Nanobody design against a Marasmius oreades ricin B lectin domain-containing protein

Target sequence: MPLESGDYFILAAHTPGHIYPVARMNDAYPQPVLKYNKAVRPEIATWEVKSLSDTNTYYLYNGGKPAACMNNFVWLNETQQVWRIEPASDEGKFIILSEDRKFGWVAPDGEDAIECRDNVEPSLFEIYAADT

Starting nanobody (VHH): QVQLQESGGGSVQAGGSLRLSCVASGSSFRIFTMDWYRQAPGKQRELVAGINSDGNTDYGDFVKGRFTISRDNAKNTVYLQMDSLKPEDTAVYYCAALVLLSNGKIRQYWGHGTQVTVSS

Backbone model:
């Protein structure tokens, strides 16, 4: 059930069968992490997931930069943050939370930045290991 | 396993047109996206166009309406119609696919490439 360390794709779980990648925009930092409503290049959509000693805790990297919550958005920059990736009640879906579970990733309806918000139901994501 | 085969490359004069095709074959797979990339000598590989299973498309900025990606799901084929070609479009064009495998993992596959040469 827990994710192993490795490379993954993270997809927002809106409409079944549709692809909503969570990815960086480019190689300029700092930048927000976006939710896309279309296919994107795999290199910007690949997440390096590094498992930590506590169950379901991880560092998340994209393009070699760690993801962290800043001003209610998920940003790629130099600051590491522990994230929890926990199974949701929906089969095959996950929620992504801050270490203290107070903030969760929220995927917007349009192509826009992923939020990290408190007091809102976290969004559901599908997470697939990359086959290398 | 999935194999991608490009075709339709060649030489053309500036202002001309070419149509590239990429056929995906193999067993036990579902294609999420198919893309075209290009790489000119001494340059980095860059996205030309992509299309997902719903027909939503994306294009590199340099395309500026000159190229059109399309797909034929019955033939597992994607096409790149290239119009108003310029010498700077000279490159090897690669087909790539993001595929959901029967083991539940996602893998990217690449074709071998097809040469496009645009003379002034």
């Amino acid at each position: 059930m827990p994710l192993e360390s490795g490379d993954y794709f993270i997809l927002a779980a809106h409409t079944p069968g549709h692809i909503y990648p969570v990815a960086r925009m480019n190689d300029a930092y700092p930048q927000p992490v976006l939710k896309y409503n279309k296919a994107v290049r795999p290199e910007i959509a690949t997440w390096e997931v590094k498992s930590l000693s506590d169950t379901n805790t991880y560092y998340l990297y994209n393009g070699g930069k760690p993801a962290a919550c800043m001003n209610n958005f998920v940003w790629l920059n130099e600051t590491q943050q522990v994230w929890r990736i926990e199974p949701a009640s929906d089969e095959g879906k996950f929620i992504i939370l801050s270490e203290d579970r107070k903030f969760g990733w929220v995927a917007p309806d349009g192509e826009d930045a992923i939020e990290c918000r408190d007091n809102v139901e976290p969004s559901l994501f599908e997470i697939y290991a990359a086959d290398t | 396993q999935v194999q991608l085969q490009e075709s339709g490359g060649g030489s053309v004069q500036a202002g001309g047109s070419l149509r590239l095709s990429c056929v995906a074959s193999g067993s036990s797979f579902r294609i999420f996206t198919m893309d075209w990339y290009r790489q000119a000598p001494g340059k980095q590989r860059e996205l030309v166009a992509g299309i997902n299973s719903d027909g939503n498309t994306d294009y590199g900025d340099f395309v500026k309406g000159r190229f059109t990606i399309s797909r034929d799901n019955a033939k597992n084929t994607v096409y790149l119609q290239m119009d108003s070609l310029k010498p700077e479009d000279t490159a090897v064009y690669y087909c790539a696919a993001l595929v959901l495998l029967s083991n539940g993992k996602i893998r990217q596959y690449w074709g071998h490439g097809t040469q496009v040469t645009v003379s002034s």

The site on this Marasmius oreades protein combined strand residues (Phe9, Leu11 and Tyr128 to Asp131) with loops around Ile19 and Lys38 to Pro42. The binder's CDR3 ran along the target's C-terminal strand, while CDR1 and CDR2 mainly met the loops. Numbering is sequential along each chain, without an antibody scheme. All structures and binding outcomes here were predicted computationally, and none was measured.

The first variant put Leu98Phe and Gln108Asp into CDR3. Leu98 had packed against target Phe9 and Pro42, and Gln108 against Pro42. The predicted effect on binding was unfavorable relative to the start. No reliable pose emerged, so crowding by the larger ring is only a guess.

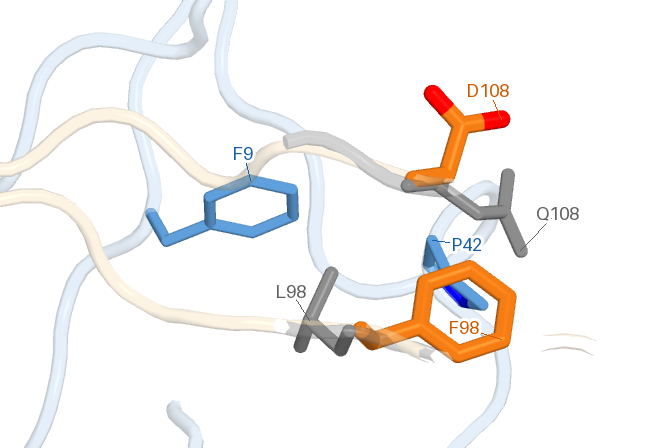
Leu98Phe and Gln108Asp overlaid on the earlier pose near target Phe9 and Pro42, with old side chains gray, new ones orange and target residues blue. These views use one predicted model apiece and draw its polar contacts as dashes; the description keeps to bonds found in a majority of the models.

Next came Thr33Phe, Asp58Ser and Asn103Thr. Thr33 in CDR1 had rested on target Ala39 and Asp58 in CDR2 on target Lys38, while Asn103 grazed target Asp131. With these mutations in the sequence, predicted affinity was lower. The placement was uncertain, but serine may have removed a useful charge beside that lysine.

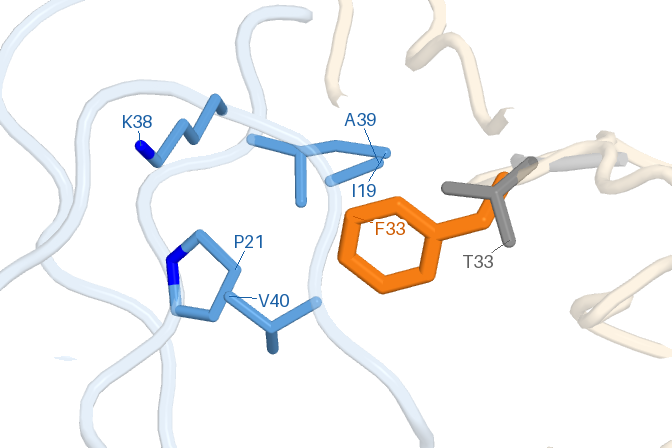
Thr33Phe with target Ile19, Pro21 and Lys38 to Val40.

Ser53Gly and Gly104Tyr changed residues that only brushed target Gly17 and Tyr128, respectively. Compared with the running best, they produced looser modelled binding and no dependable pose. Such faint contacts explain little, though adding or removing glycine could have altered loop shape.

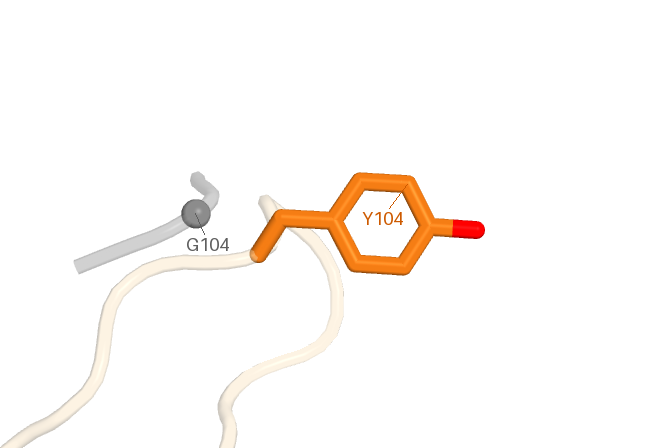
Gly104Tyr overlaid on the earlier pose.

Phe32Leu and Ile106Phe altered two hydrophobic contacts. Phe32 had lain against target Leu11 and Ile19, and Ile106 against target Phe9 and Tyr128, with backbone hydrogen bonds to target Ala129 and Asp131. Checked in silico, the pair looked like a downgrade. New contacts were unresolved, but these spots may need a particular shape as well as hydrophobicity.

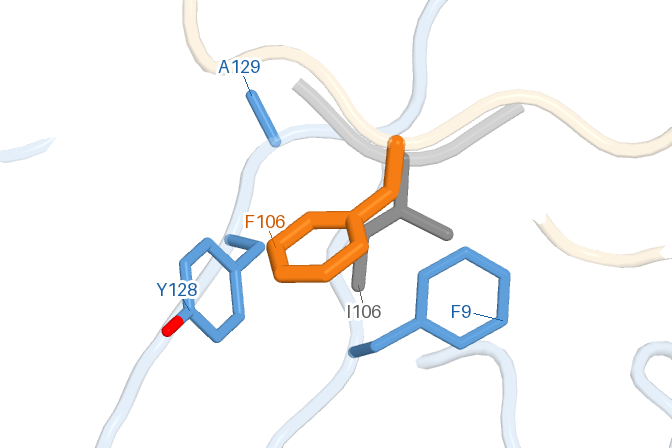
Ile106Phe overlaid on the earlier pose near target Phe9, Tyr128 and Ala129.

Asp58Trp, Leu101Asn and Gln108Tyr replaced residues touching target Lys38, Asp131 and Pro42, respectively. The set was expected to weaken the complex. The binder could not be placed reliably, perhaps because the new rings were too bulky or the negative charge was missed.

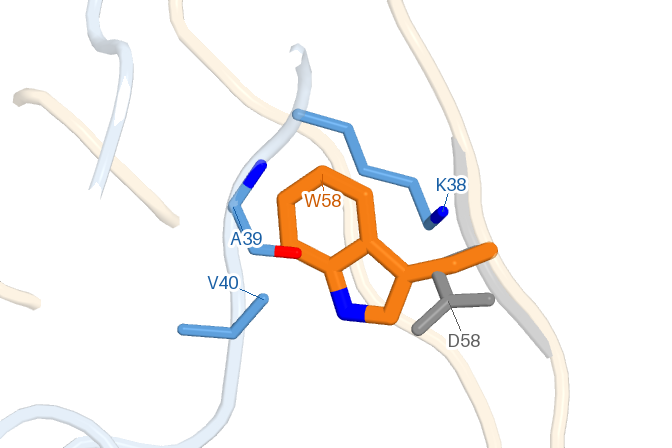
Asp58Trp overlaid on the earlier pose near target Lys38 to Val40.

Asp54Ser, Asn56Thr and Gly104Asn were also made on the starting design. Asp54 had hydrogen bonded to target His18, Asn56 had leaned on target Lys38, and Gly104 had hardly reached target Tyr128. The prediction was strongly favorable, and this became the running best. Ser54 still touched His18 without the hydrogen bond, Thr56 met target Asn37, and Asn104 packed against Tyr128. Binder Thr33 and Leu98 both gained contact with target Val40. The smaller CDR2 side chains may have let the binder settle closer, but no single mutation can be credited.

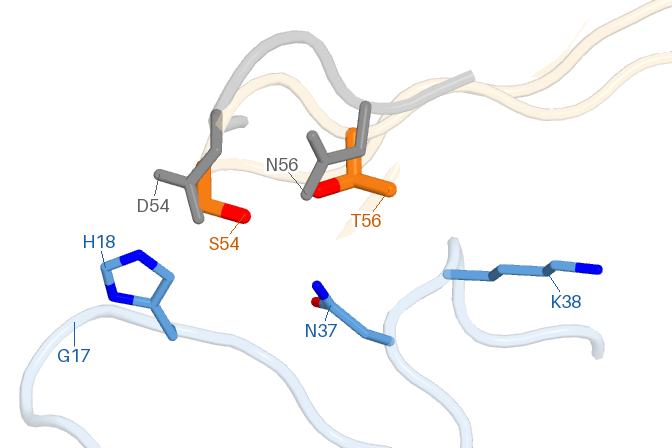
Asp54Ser and Asn56Thr with target Gly17, His18, Asn37 and Lys38.

On that background came Thr33Met, Leu100Trp and Ile106Tyr. Thr33 had contacted target Ala39 and Val40, Leu100 target Tyr128, and Ile106 target Phe9 and the C-terminal strand. Once these were in, computed affinity was much lower. There was no trustworthy pose, and since every side chain grew, overpacking is plausible.

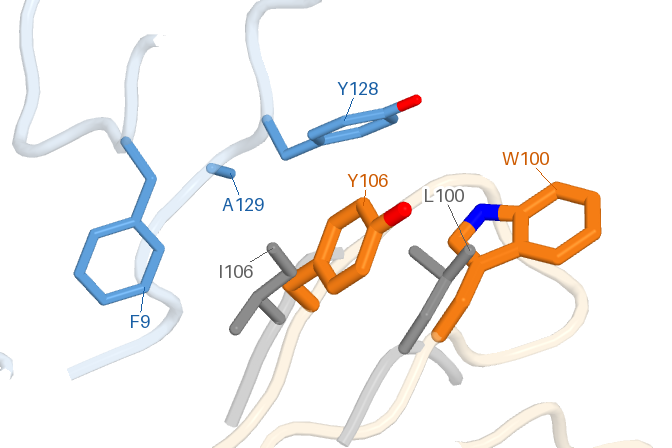
Ile106Tyr and Leu100Trp with target Phe9, Tyr128 and Ala129.

Another variant combined Asn52Met, Leu98Phe and Arg107Lys. Asn52 had skimmed target Ile19 and Asn37 to Ala39, Leu98 had sat against target Phe9, Val40 and Pro42, and Arg107 had held target Asp131 by a salt bridge and a hydrogen bond to its backbone. Against the running best, predicted binding was far looser, with no settled pose. Lysine kept the charge but may have lacked arginine's reach, and phenylalanine at binder position 98 was again a suspect.

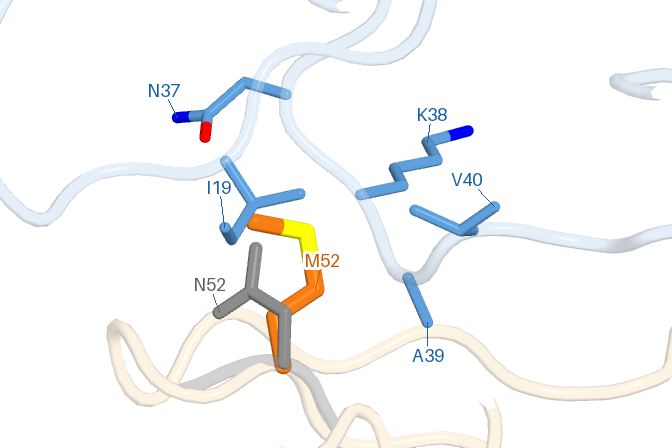
Asn52Met overlaid on the earlier pose near target Ile19 and Asn37 to Val40.

Asp35Leu and Leu101Ile followed. Asp35 in CDR1 had formed a salt bridge with target Arg41, and Leu101 had touched target Asp131. In silico this looked like a large upgrade, and both mutations were carried forward. Leu35 packed against target Pro42, while Ile101 made no consistent contact. Binder Tyr37 reached target Glu43, and binder Asn52 gained hydrogen bonds to the backbone of target Ile19 and Val40. Binder Thr33, Ser54 and Thr56 lost their packing on target Ala39, His18 and Asn37, respectively. Burying a carboxylate is costly even with a salt bridge, so leucine may have suited this spot better, although neither mutation was tested alone.

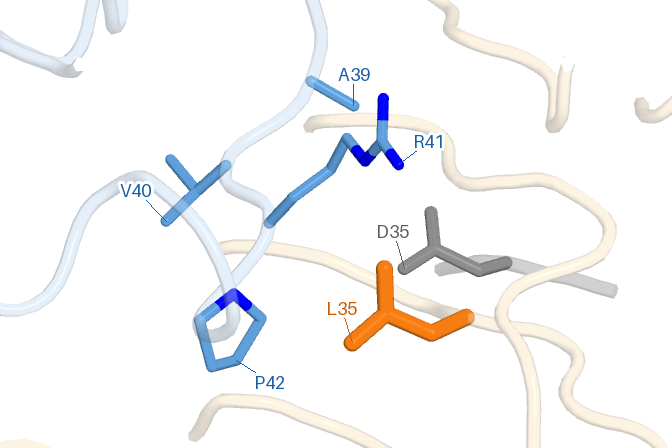
Asp35Leu with target Ala39 to Pro42.

Gly50Glu and Ile51Leu changed CDR2 residues that lightly touched target Ala39. They were expected to weaken the complex greatly. No pose was convincing, but glutamate may have found no room where glycine had been.

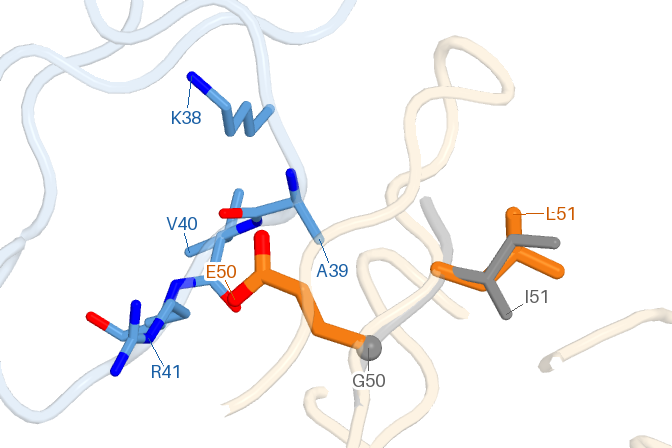
Gly50Glu and Ile51Leu overlaid on the earlier pose near target Lys38 to Arg41.

Phe32Trp, Ile51Leu and Tyr59Lys were tried together. Phe32 had packed against target Leu11, Ile19 and Tyr128, while Ile51 and Tyr59 grazed target Ala39 and Arg41. The computed effect was strongly unfavorable. The binder shifted, none of the new residues held a contact, and binder Asn52 lost its hydrogen bonds to target Ile19 and Val40 and its packing on Ala39. The larger indole may have pushed the binder out of place.

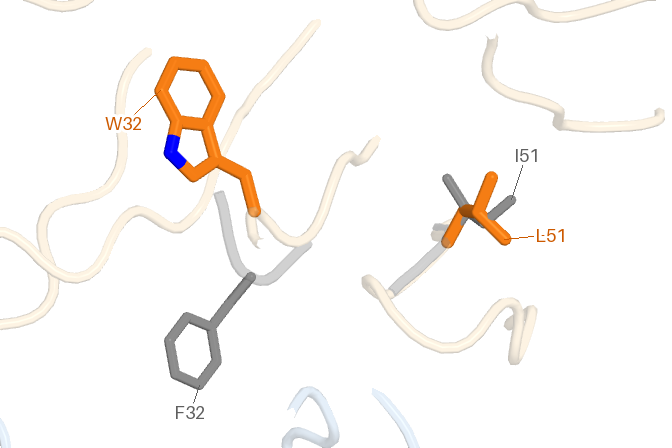
Phe32Trp and Ile51Leu, with the old binder overlaid on the new pose.

Then came Phe32Val, Asn52Thr and Ser53Phe. Phe32 had spanned target Leu11, Ile19 and Tyr128, Asn52 had hydrogen bonded to the backbone of target Ile19, Lys38 and Val40, and Ser53 had brushed Ile19. With these in place, predicted affinity was far lower. Val32 reached only Ile19, Thr52 kept its packing on target Ile19 and Ala39 without the hydrogen bonds, and Phe53 found no steady partner. Binder Asp58 also lost its hold on target Tyr36 and its packing on target Arg41. Valine and threonine were probably too short to bridge the site.

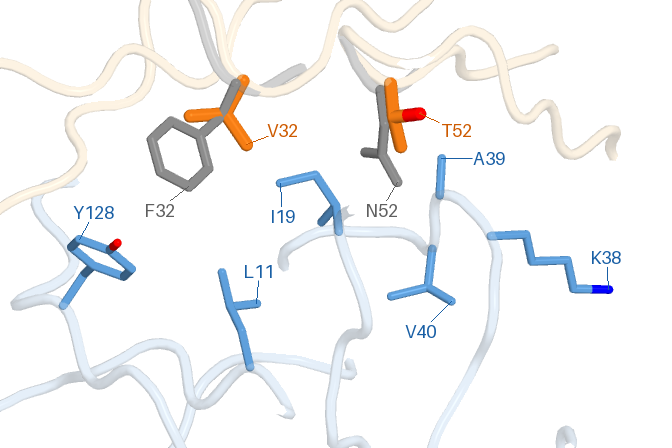
Asn52Thr and Phe32Val with target Leu11, Ile19, Lys38 to Val40 and Tyr128.

The next variant carried Leu35Val, Asp58Met and Tyr59Trp. Leu35 had rested on target Pro42, Asp58 had made a hydrogen bond to target Tyr36 and a salt bridge with target Arg41, and Tyr59 had skimmed that arginine. Modelled binding was much looser than for the running best, and the pose was unclear. Methionine cannot make a salt bridge, and valine may have fallen short of the proline.

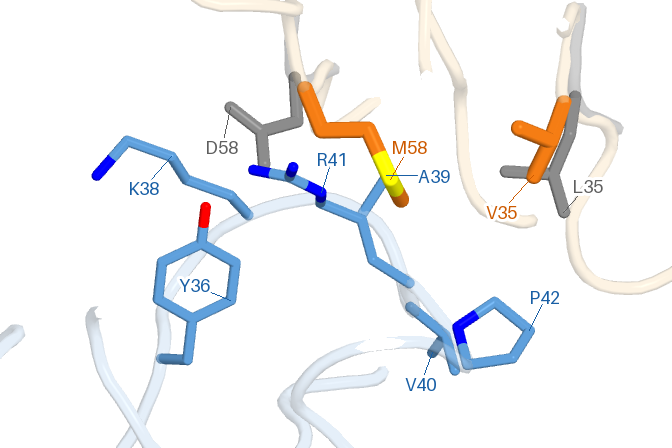
Asp58Met and Leu35Val overlaid on the earlier pose near target Tyr36 and Lys38 to Pro42.

Thr33Tyr, Ser102Pro and Asn104Gly came as a set. Thr33 had only grazed target Ala39 and Val40, Ser102 had no regular contact, and Asn104 had paired backbone to backbone with target Ala129. The computational check suggested a large downgrade, without a reliable pose. Tyrosine may have crowded the target loop, or proline and glycine may have disturbed CDR3.

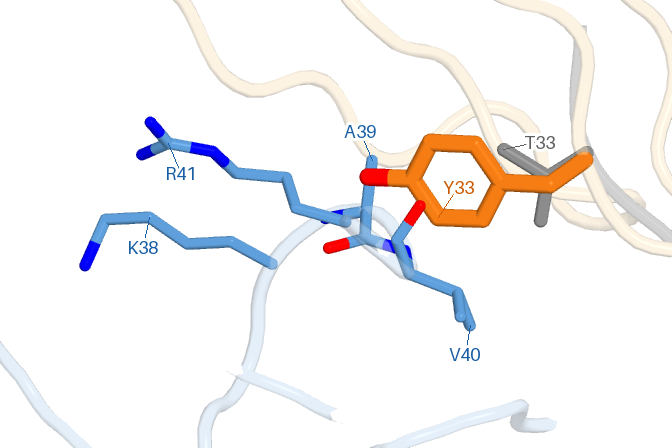
Thr33Tyr overlaid on the earlier pose near target Lys38 to Arg41.

Asp58Lys and Leu100Thr replaced the aspartate bonded to target Tyr36 and Arg41 and the leucine lying on target Tyr128. The pair was expected to weaken the complex substantially. New contacts could not be assigned, but repulsion from target Lys38 and Arg41 seems likely, and threonine offered the aromatic ring less nonpolar surface.

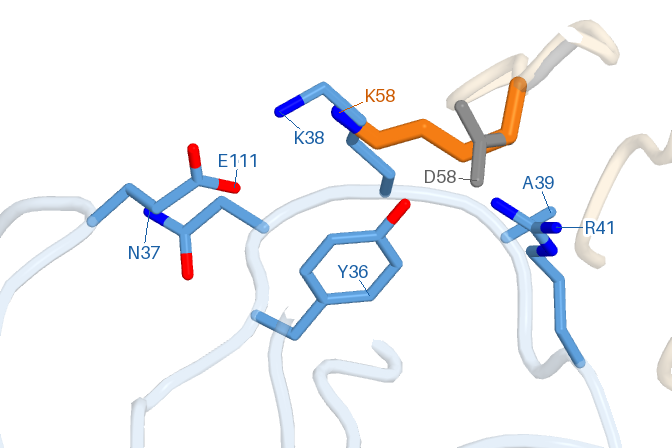
Asp58Lys overlaid on the earlier pose near target Tyr36, Lys38, Arg41 and Glu111.

Leu35Tyr and Ile51Pro changed the residue packed against target Pro42 and one brushing target Ala39. The prediction was very unfavorable, with no clear placement. Tyrosine may have been too large, and proline could have distorted the strand leading into CDR2.

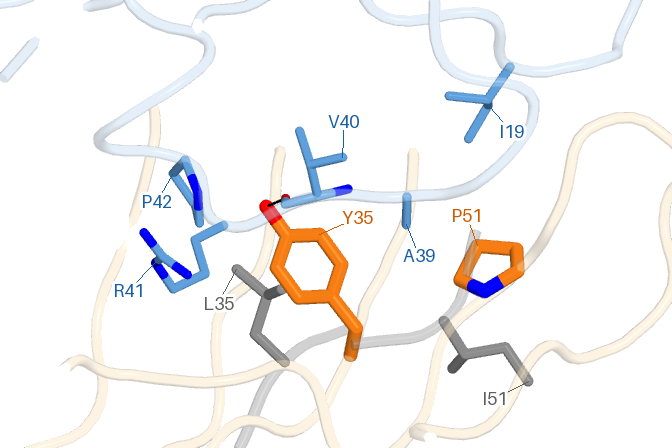
Leu35Tyr and Ile51Pro with target Ile19 and Ala39 to Pro42.

Leu98Ile and Ile106Val altered the residues sharing target Phe9. Leu98 had also touched target Val40 and Pro42, and Ile106 the target's C-terminal strand. Once both were in, computed affinity was far lower. No dependable pose remained, suggesting that moving a branch or removing a methyl group could upset this fit.

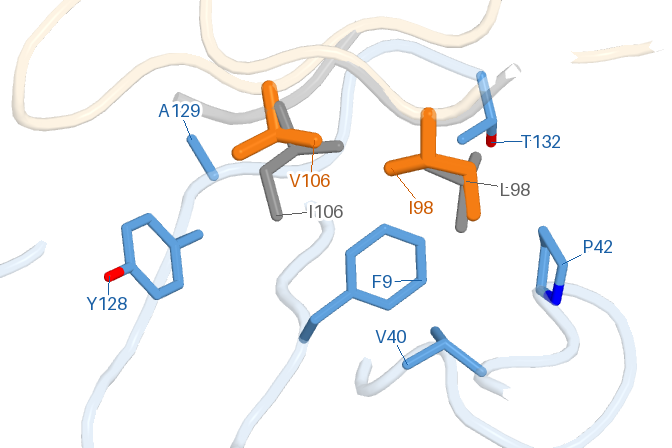
Ile106Val and Leu98Ile overlaid on the earlier pose near target Phe9, Val40, Pro42 and Tyr128.

The best design overall carried Asp35Leu, Asp54Ser, Asn56Thr, Leu101Ile and Gly104Asn. It had a confidently modelled interface and was predicted to bind far better than the start.

Final sequence: QVQLQESGGGSVQAGGSLRLSCVASGSSFRIFTMLWYRQAPGKQRELVAGINSSGTTDYGDFVKGRFTISRDNAKNTVYLQMDSLKPEDTAVYYCAALVLISNNKIRQYWGHGTQVTVSS

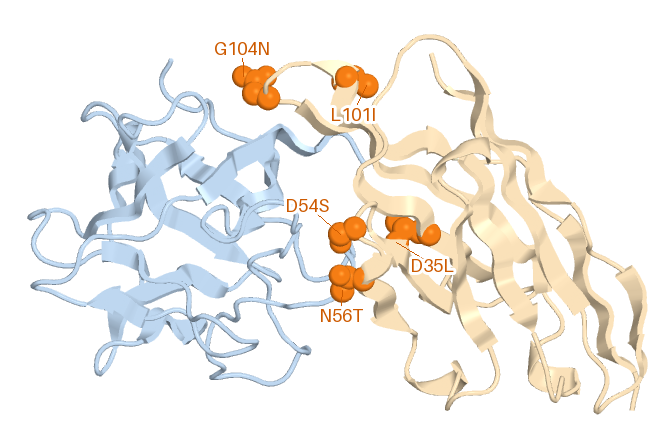
The final complex, with the target pale blue, the binder pale orange and side chains differing from the start as orange spheres.

For this target, the predictions favored closely fitted hydrophobic side chains: binder Phe32 on target Leu11, Ile19 and Tyr128, binder Leu35 on target Pro42, binder Leu98 and Ile106 around target Phe9, and binder Leu100 on target Tyr128. Among polar residues, they favored binder Asn52 bridging the backbones of the target loops, binder Asp58 with target Tyr36 and Arg41, binder Tyr37 with target Glu43, and binder Arg107 with target Asp131. The CDR3 backbone at positions 104, 106 and 108 paired with the target strand at Ala129 and Asp131.

The predictions disfavored variants with bulk at binder positions 33 or 50, loss of the acid at 58, replacement of Asn52, or even modest reshaping of Phe32, Leu35, Leu98 or Ile106. Because mutations always came in groups, each of these single-position preferences remains an inference.